Client: The target is the repressor LexA from Bacillota, possibly just one domain of it: MHNILTKKQREVLEIIENLMNAKGFAPTVREIRDAVHLASVSTVYTHMEKLKEKGYITWEPSQPRTLRILKTAS

The starting binder is an antibody Fv: VH: QVQLQQSGPGLVKPSQTLSLTCGISGDSINAKYTLWNWLRQSPSRGLEWLGRTRYGSGWANDYAVSMKSRITINPDTSRNQFSLQLNSVTPEDTAVYYCARQSLDADDDTDILRFVWGRGTLVTVSS VL: QSVLTQPPSASGTPGQRVTISCSGSSSKYGIFLVNWYQQVPGKPPKLLIYYNNKRPSGVSDRFSGSKSGTSASLAISGLQSEDEADYYCEAIVTLINFEVFGGGTKLTVL

Computed backbone of the complex, before any changes:
Amino acid sequence: MHNILTKKQREVLEIIENLMNAKGFAPTVREIRDAVHLASVSTVYTHMEKLKEKGYITWEPSQPRTLRILKTAS
Amino acid sequence: QVQLQQSGPGLVKPSQTLSLTCGISGDSINAKYTLWNWLRQSPSRGLEWLGRTRYGSGWANDYAVSMKSRITINPDTSRNQFSLQLNSVTPEDTAVYYCARQSLDADDDTDILRFVWGRGTLVTVSS
Amino acid sequence: QSVLTQPPSASGTPGQRVTISCSGSSSKYGIFLVNWYQQVPGKPPKLLIYYNNKRPSGVSDRFSGSKSGTSASLAISGLQSEDEADYYCEAIVTLINFEVFGGGTKLTVL
Repeated sequence: MHNILTKKQREVLEIIENLMNAKGFAPTVREIRDAVHLASVSTVYTHMEKLKEKGYITWEPSQPRTLRILKTAS
Repeated sequence: QVQLQQSGPGLVKPSQTLSLTCGISGDSINAKYTLWNWLRQSPSRGLEWLGRTRYGSGWANDYAVSMKSRITINPDTSRNQFSLQLNSVTPEDTAVYYCARQSLDADDDTDILRFVWGRGTLVTVSS
Repeated sequence: QSVLTQPPSASGTPGQRVTISCSGSSSKYGIFLVNWYQQVPGKPPKLLIYYNNKRPSGVSDRFSGSKSGTSASLAISGLQSEDEADYYCEAIVTLINFEVFGGGTKLTVL
């Protein structure tokens, strides 16, 4: 139960997967915001932190385009 | 300013290999967060993305599923260019072929550089 | 045939507003990060709109883009004779996972 995704968290994860597949590089937070039509990058970060806590993604905070998928939304 | 110069034959016989080259000026082929694409355009199917090459921790290629069995895209860093080879062509491969640069750099302040197209090369597949 | 559907043609008279639609061919095809290109015959496509609604510098504010759900639209206001061209949408499509182009729309200025 602890790893159940909310609807928005699943949407964000699916967008990250689609962007990586479509572009071949990890997306930026700005690119994710635009793709999910959220108003701010801070909201995107909140969803990403939850996905990281649940073991779906990780990244290096000080390095661009280092987001990685550890577990797919399946 | 980034410019793309395409070269290659305009006529190819059925069952042979289509080969094109795209030279790059004003940028390096191994520029960060940059995608080097091949596309084509025909009256019957419009614009189609064929594939790309990109440089990260090493060279990587991505190909359209419909093309994957026939297509090869190769970077050439010494000549600052990339090539397209499409095997076993048929008349349905007749099209104008474009190379295109797409930059994913979030700090790019000139939006015109995000997607730069070559001039196009008409390739006719006919006996 | 195209996963992204555009009307094959559109027309308007100078000064009018014309819209061109782009949608997934099925309701299950979500589209995102929509780009629009203008292509004058004999020339390569030119980027008009990227990331749904952003204009590159040098593109007239007569061009605007929008996206809602599985559909996107390019609007051209104050139509001019030089706007006569082919217009293509391009998007990332769910289930396909690659950039996909629409079939194109031929705009005629009457």

How does it sit?

Consultant: All structures and effects here are computational predictions, not measurements. Numbering runs sequentially along each chain, heavy (HC) and light (LC).

HC Tyr33, Leu35, Arg54 and Leu104 gather around a target loop at Phe25. On the preceding target helix, LC Phe32 lies against Ile15 and Asn18, LC Leu33 against Leu19, and LC Ile92 against Ala22. LC Glu99 pairs with target Lys23, and LC Lys54 with target Asp34. This design is our initial reference, meaning the best so far.

Client: LC Tyr51 only grazes target Asp34. Say whether LC Y51R raises binding.

Consultant: It doesn't; predicted binding is flat, so the reference stays. Arginine forms a salt bridge with target Asp34, and small contacts appear elsewhere, but it also nears target Arg33. Repulsion may cancel the gain.

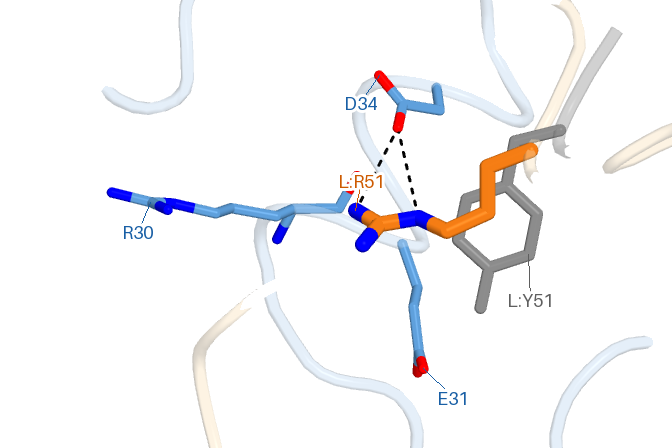
LC Y51R near target Arg30, Glu31 and Asp34, with the old side chain gray, the new one orange and target residues blue. Here and below, any dashes link polar atoms that lie close in one sampled model; the discussion ignores those that don't recur across predictions.

Client: HC Tyr33 rests on target Phe25 and Arg65, and LC Phe32 on target Ile15 and Asn18. Is binding preserved in HC Y33I + LC F32K?

Consultant: No, it's predicted to fall, and no reliable pose emerges. Two packing rings go at once, so neither substitution can take the blame alone.

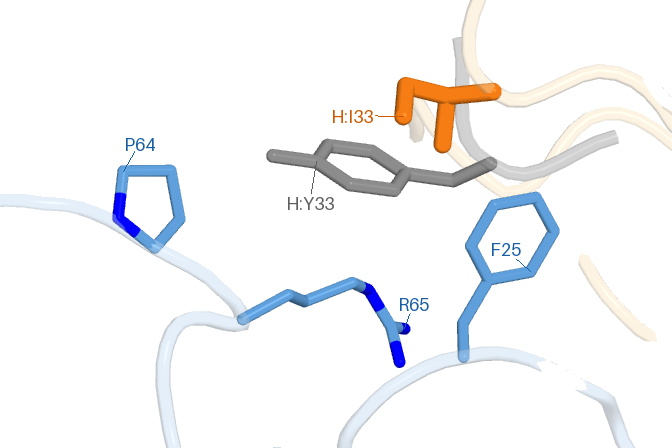
HC Y33I, overlaid on the reference pose, with target Phe25, Pro64 and Arg65.

Client: Would LC F32S + I92L, changing the contacts with target Ile15, Asn18 and Ala22, bind less well than the reference?

Consultant: Yes, less well by prediction, with its placement uncertain. Serine offers little nonpolar surface and leucine branches differently from isoleucine; either could disturb the fit.

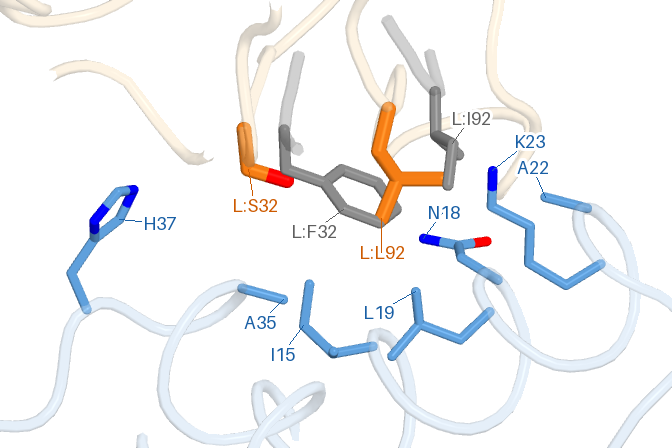
LC F32S + I92L, overlaid on the reference pose, around target Ile15, Asn18 and Ala22.

Client: HC Arg54 hydrogen-bonds to the target Gly24 backbone and lies against Gly24 and Phe25. Choose one label for HC R54S: beneficial, detrimental or neutral.

Consultant: Detrimental, in the model. The pose is unresolved, but serine is probably too short to supply either contact.

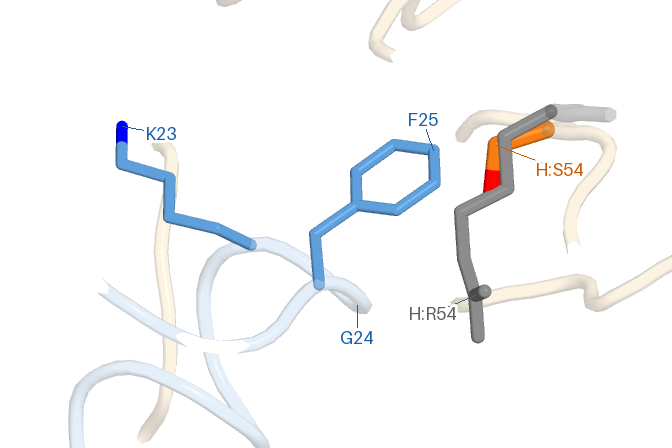
HC R54S, overlaid on the reference pose, with target Lys23, Gly24 and Phe25.

Client: Say what HC Y33L + LC F98K does to the interaction. The tyrosine meets target Phe25 and Arg65, while the phenylalanine brushes target Asn21 and Ala22.

Consultant: It loosens the predicted interaction, leaving no dependable pose. Losing the tyrosine ring is a plausible cause, though the lysine may contribute.

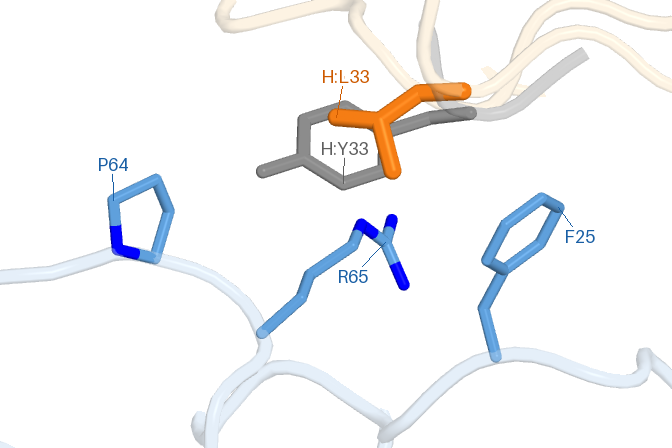
HC Y33L, overlaid on the reference pose, with target Phe25, Pro64 and Arg65.

Client: What would you expect from HC R54P, at the arginine bonded to target Gly24?

Consultant: Expect weaker binding, likely. The complex is poorly defined. Proline donates no hydrogen bond and may also bend the binder's loop.

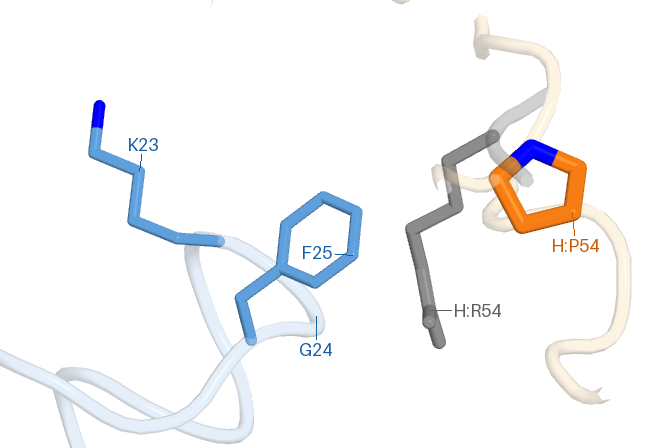
HC R54P, overlaid on the reference pose, with target Lys23, Gly24 and Phe25.

Client: Say whether HC Y33S alone, removing the ring from target Phe25 and Arg65, raises binding.

Consultant: It doesn't; it lowers predicted binding and leaves the pose in doubt. Keeping a hydroxyl is evidently not enough, which suggests that the broad aromatic face matters.

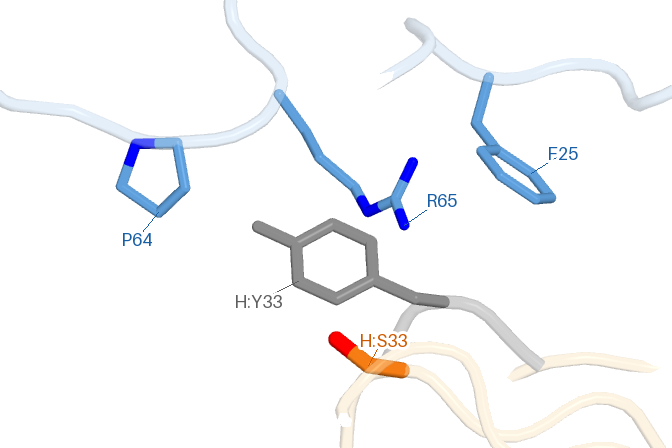
HC Y33S with target Phe25, Pro64 and Arg65.

Client: Is binding preserved in LC F32Y, which adds a hydroxyl to the ring against target Ile15 and Asn18?

Consultant: No, computed binding is reduced. There is no trustworthy pose to inspect, but this partly nonpolar patch may dislike the extra length or polarity.

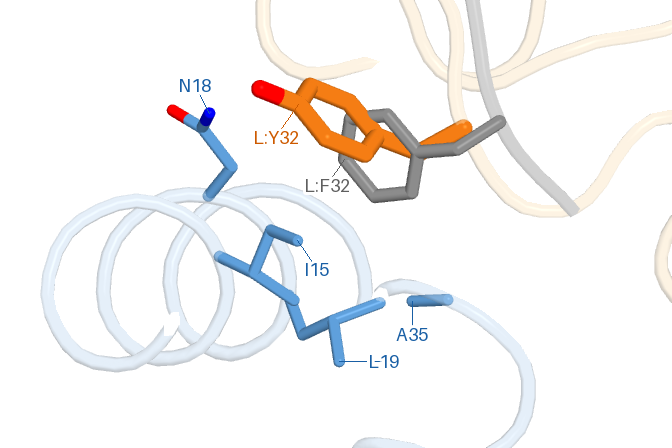
LC F32Y with target Ile15, Asn18, Leu19 and Ala35.

Client: HC Tyr55 hardly reaches target Phe25. Would HC Y55I bind less well than the reference?

Consultant: Yes, the prediction is weaker, with no settled pose. So slight a contact doesn't explain the loss.

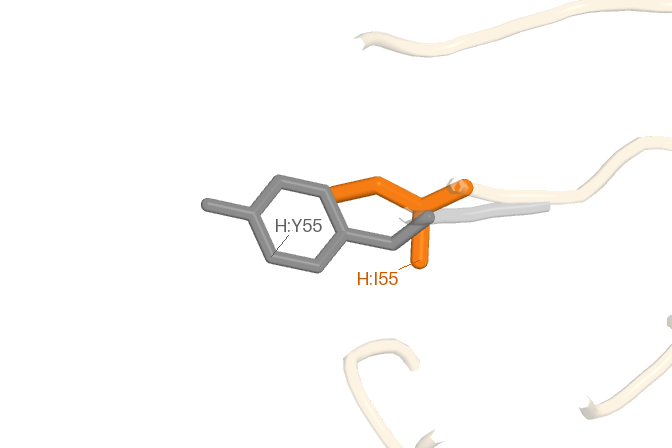
HC Y55I, with no target residue close enough to draw.

Client: And which label fits HC Y55R, at that same marginal contact?

Consultant: Detrimental, as modelled, and again the placement is unclear. Since both nonpolar and charged replacements lose ground, the tyrosine may support the binder's own loop.

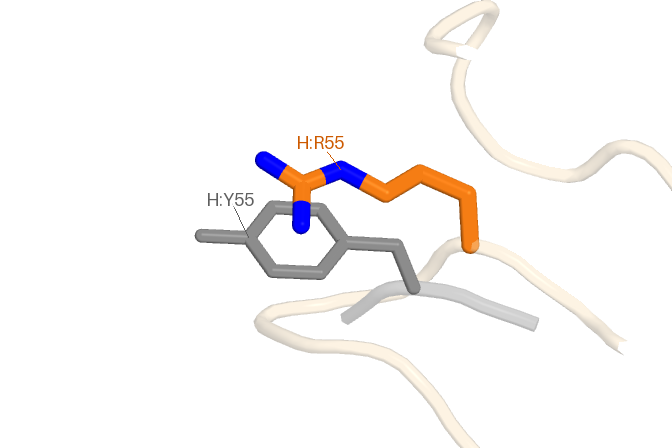
HC Y55R, with no target residue close enough to draw.

Client: Neither HC Leu113 nor LC Gly30 has a steady target contact. What does HC L113E + LC G30R do?

Consultant: It tightens the predicted interaction and becomes the reference. LC Arg30 makes a salt bridge with target Glu11, while HC Glu113 has no steady partner. The bridge is the likelier cause, but no variant separates the two.

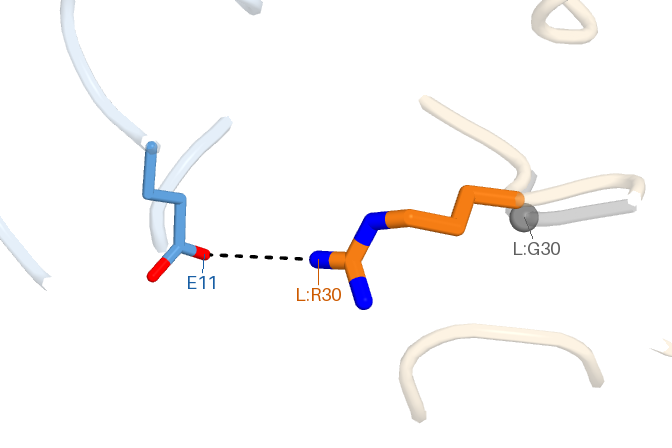
LC G30R with target Glu11.

Client: LC Ile92 touches target Ala22, and LC Asn97 touches target Asn21. What would you expect from LC I92W + N97I?

Consultant: Expect much weaker binding, with no convincing pose. Tryptophan may crowd the helix, and isoleucine removes a polar partner for target Asn21; their shares are unknown.

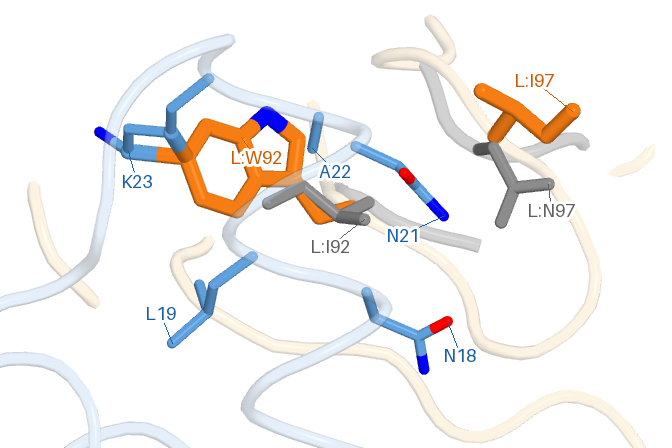
LC I92W + N97I with target Asn18, Asn21, Ala22 and Lys23.

Client: Say whether HC R54F + LC I92Y raises binding, putting rings at the contacts with target Gly24, Phe25 and Ala22.

Consultant: It doesn't; predicted binding drops sharply and the pose is uncertain. Phenylalanine cannot make arginine's hydrogen bond, and tyrosine may be too bulky beside target Ala22. Either or both could be responsible.

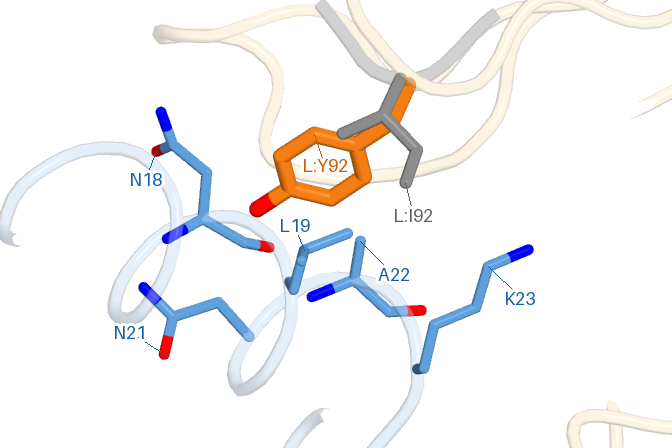
LC I92Y, overlaid on the reference pose, with target Leu19, Ala22 and Lys23.

Client: HC Arg52 bonds to the target Ala22 backbone and leans on Lys23. Is binding preserved in HC R52V?

Consultant: No, it's greatly reduced in the prediction, with no clear pose. Arginine probably anchors a backbone carbonyl at the helix's end, which short, nonpolar valine cannot do.

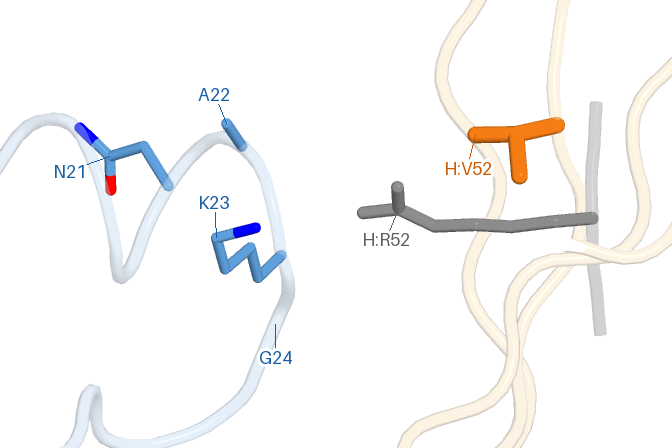
HC R52V with target Asn21, Ala22, Lys23 and Gly24.

Client: In the current reference, LC Phe32 rests on target Ile15. Would LC F32L bind less well?

Consultant: No, it is predicted to bind better, and becomes the reference. Leucine reaches target Ile15, Asn18 and Ala35. LC Tyr51 also gains a hydrogen bond to target Glu31, and LC Lys67 one to the target Ala35 backbone. A compact hydrophobic side chain seems to let the light chain settle, consistent with the poorer variants carrying tyrosine, serine or lysine here.

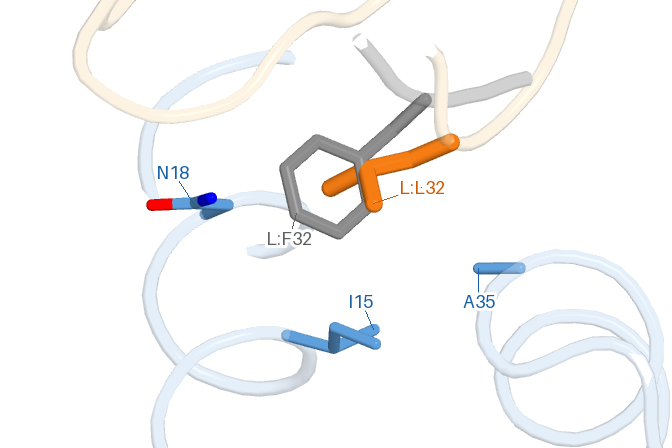
LC F32L with target Ile15, Asn18 and Ala35.

Client: LC Ile92 now meets target Leu19, Ala22 and Lys23. Choose a label for LC I92V.

Consultant: Beneficial, by prediction, so this is the new reference. Valine touches only target Ala22, and HC Gln102 loses a hydrogen bond to target Lys23. However, the backbones of LC Val93 and Ile96 now bond to target Asn18. Removing one carbon may let the loop seat better, which leucine or an aromatic ring would presumably not allow.

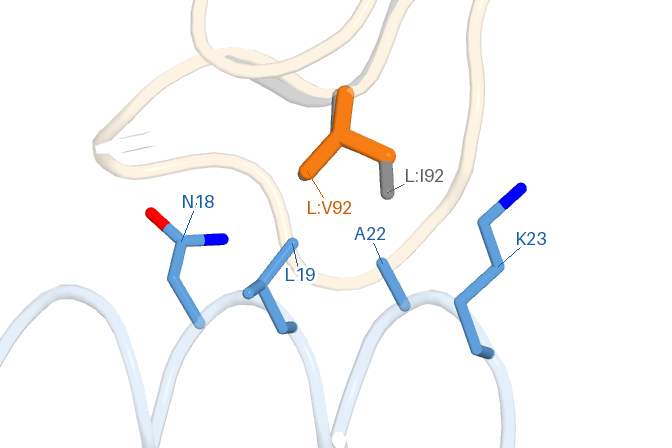
LC I92V with target Asn18, Leu19, Ala22 and Lys23.

Client: HC Leu35 sits against target Lys23 and Phe25. What does HC L35K do?

Consultant: It greatly loosens the modelled interaction. Lysine keeps both contacts and bonds to the target Lys23 backbone, while HC Asp111 and Glu113 gain salt bridges to target Arg65 and Lys23, respectively. But HC Leu104 and Asp105 lose their bonds to target Arg65, HC Arg52 leaves target Lys23, and HC Asp111 nears the like-charged target Glu31. Burying a charge here probably costs more than the new bonds repay.

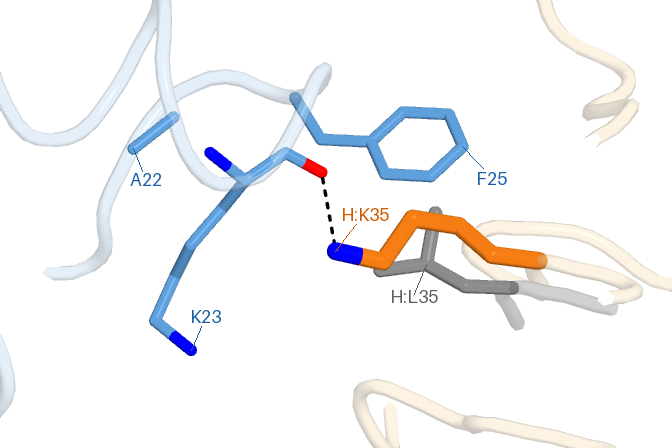
HC L35K with target Ala22, Lys23 and Phe25.

Client: Which design is best overall?

Consultant: The one carrying HC L113E and LC G30R + F32L + I92V: VH: QVQLQQSGPGLVKPSQTLSLTCGISGDSINAKYTLWNWLRQSPSRGLEWLGRTRYGSGWANDYAVSMKSRITINPDTSRNQFSLQLNSVTPEDTAVYYCARQSLDADDDTDIERFVWGRGTLVTVSS VL: QSVLTQPPSASGTPGQRVTISCSGSSSKYRILLVNWYQQVPGKPPKLLIYYNNKRPSGVSDRFSGSKSGTSASLAISGLQSEDEADYYCEAVVTLINFEVFGGGTKLTVL

Its predicted binding is far better than the start's, though confidence in the interface is only moderate.

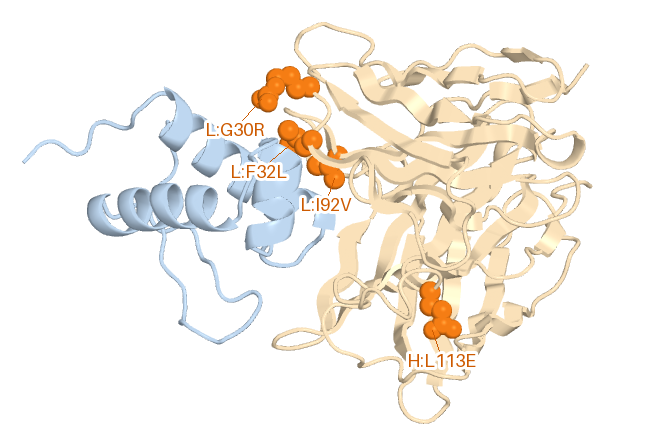
The final complex, with the target pale blue, the binder pale orange and the changed side chains as orange spheres.

Client: What does this target want from a binder?

Consultant: Around target Lys23 to Phe25 and Arg65, the predictions favor an aromatic HC Tyr33 and nonpolar HC Leu35 and Leu104, with HC Arg52 and Arg54 donating hydrogen bonds to the target backbone. Along the helix they favor compact hydrophobic residues, LC Leu32 and Val92. Complementary charges complete the modelled interface: LC Arg30, Lys54 and Glu99 meet target Glu11, Asp34 and Lys23, and HC Asp105 meets target Arg65.

They argue against replacing either HC arginine or HC Tyr33 or Tyr55, against charge at HC 35, and against added bulk or polarity at LC 32 and, less certainly, LC 92.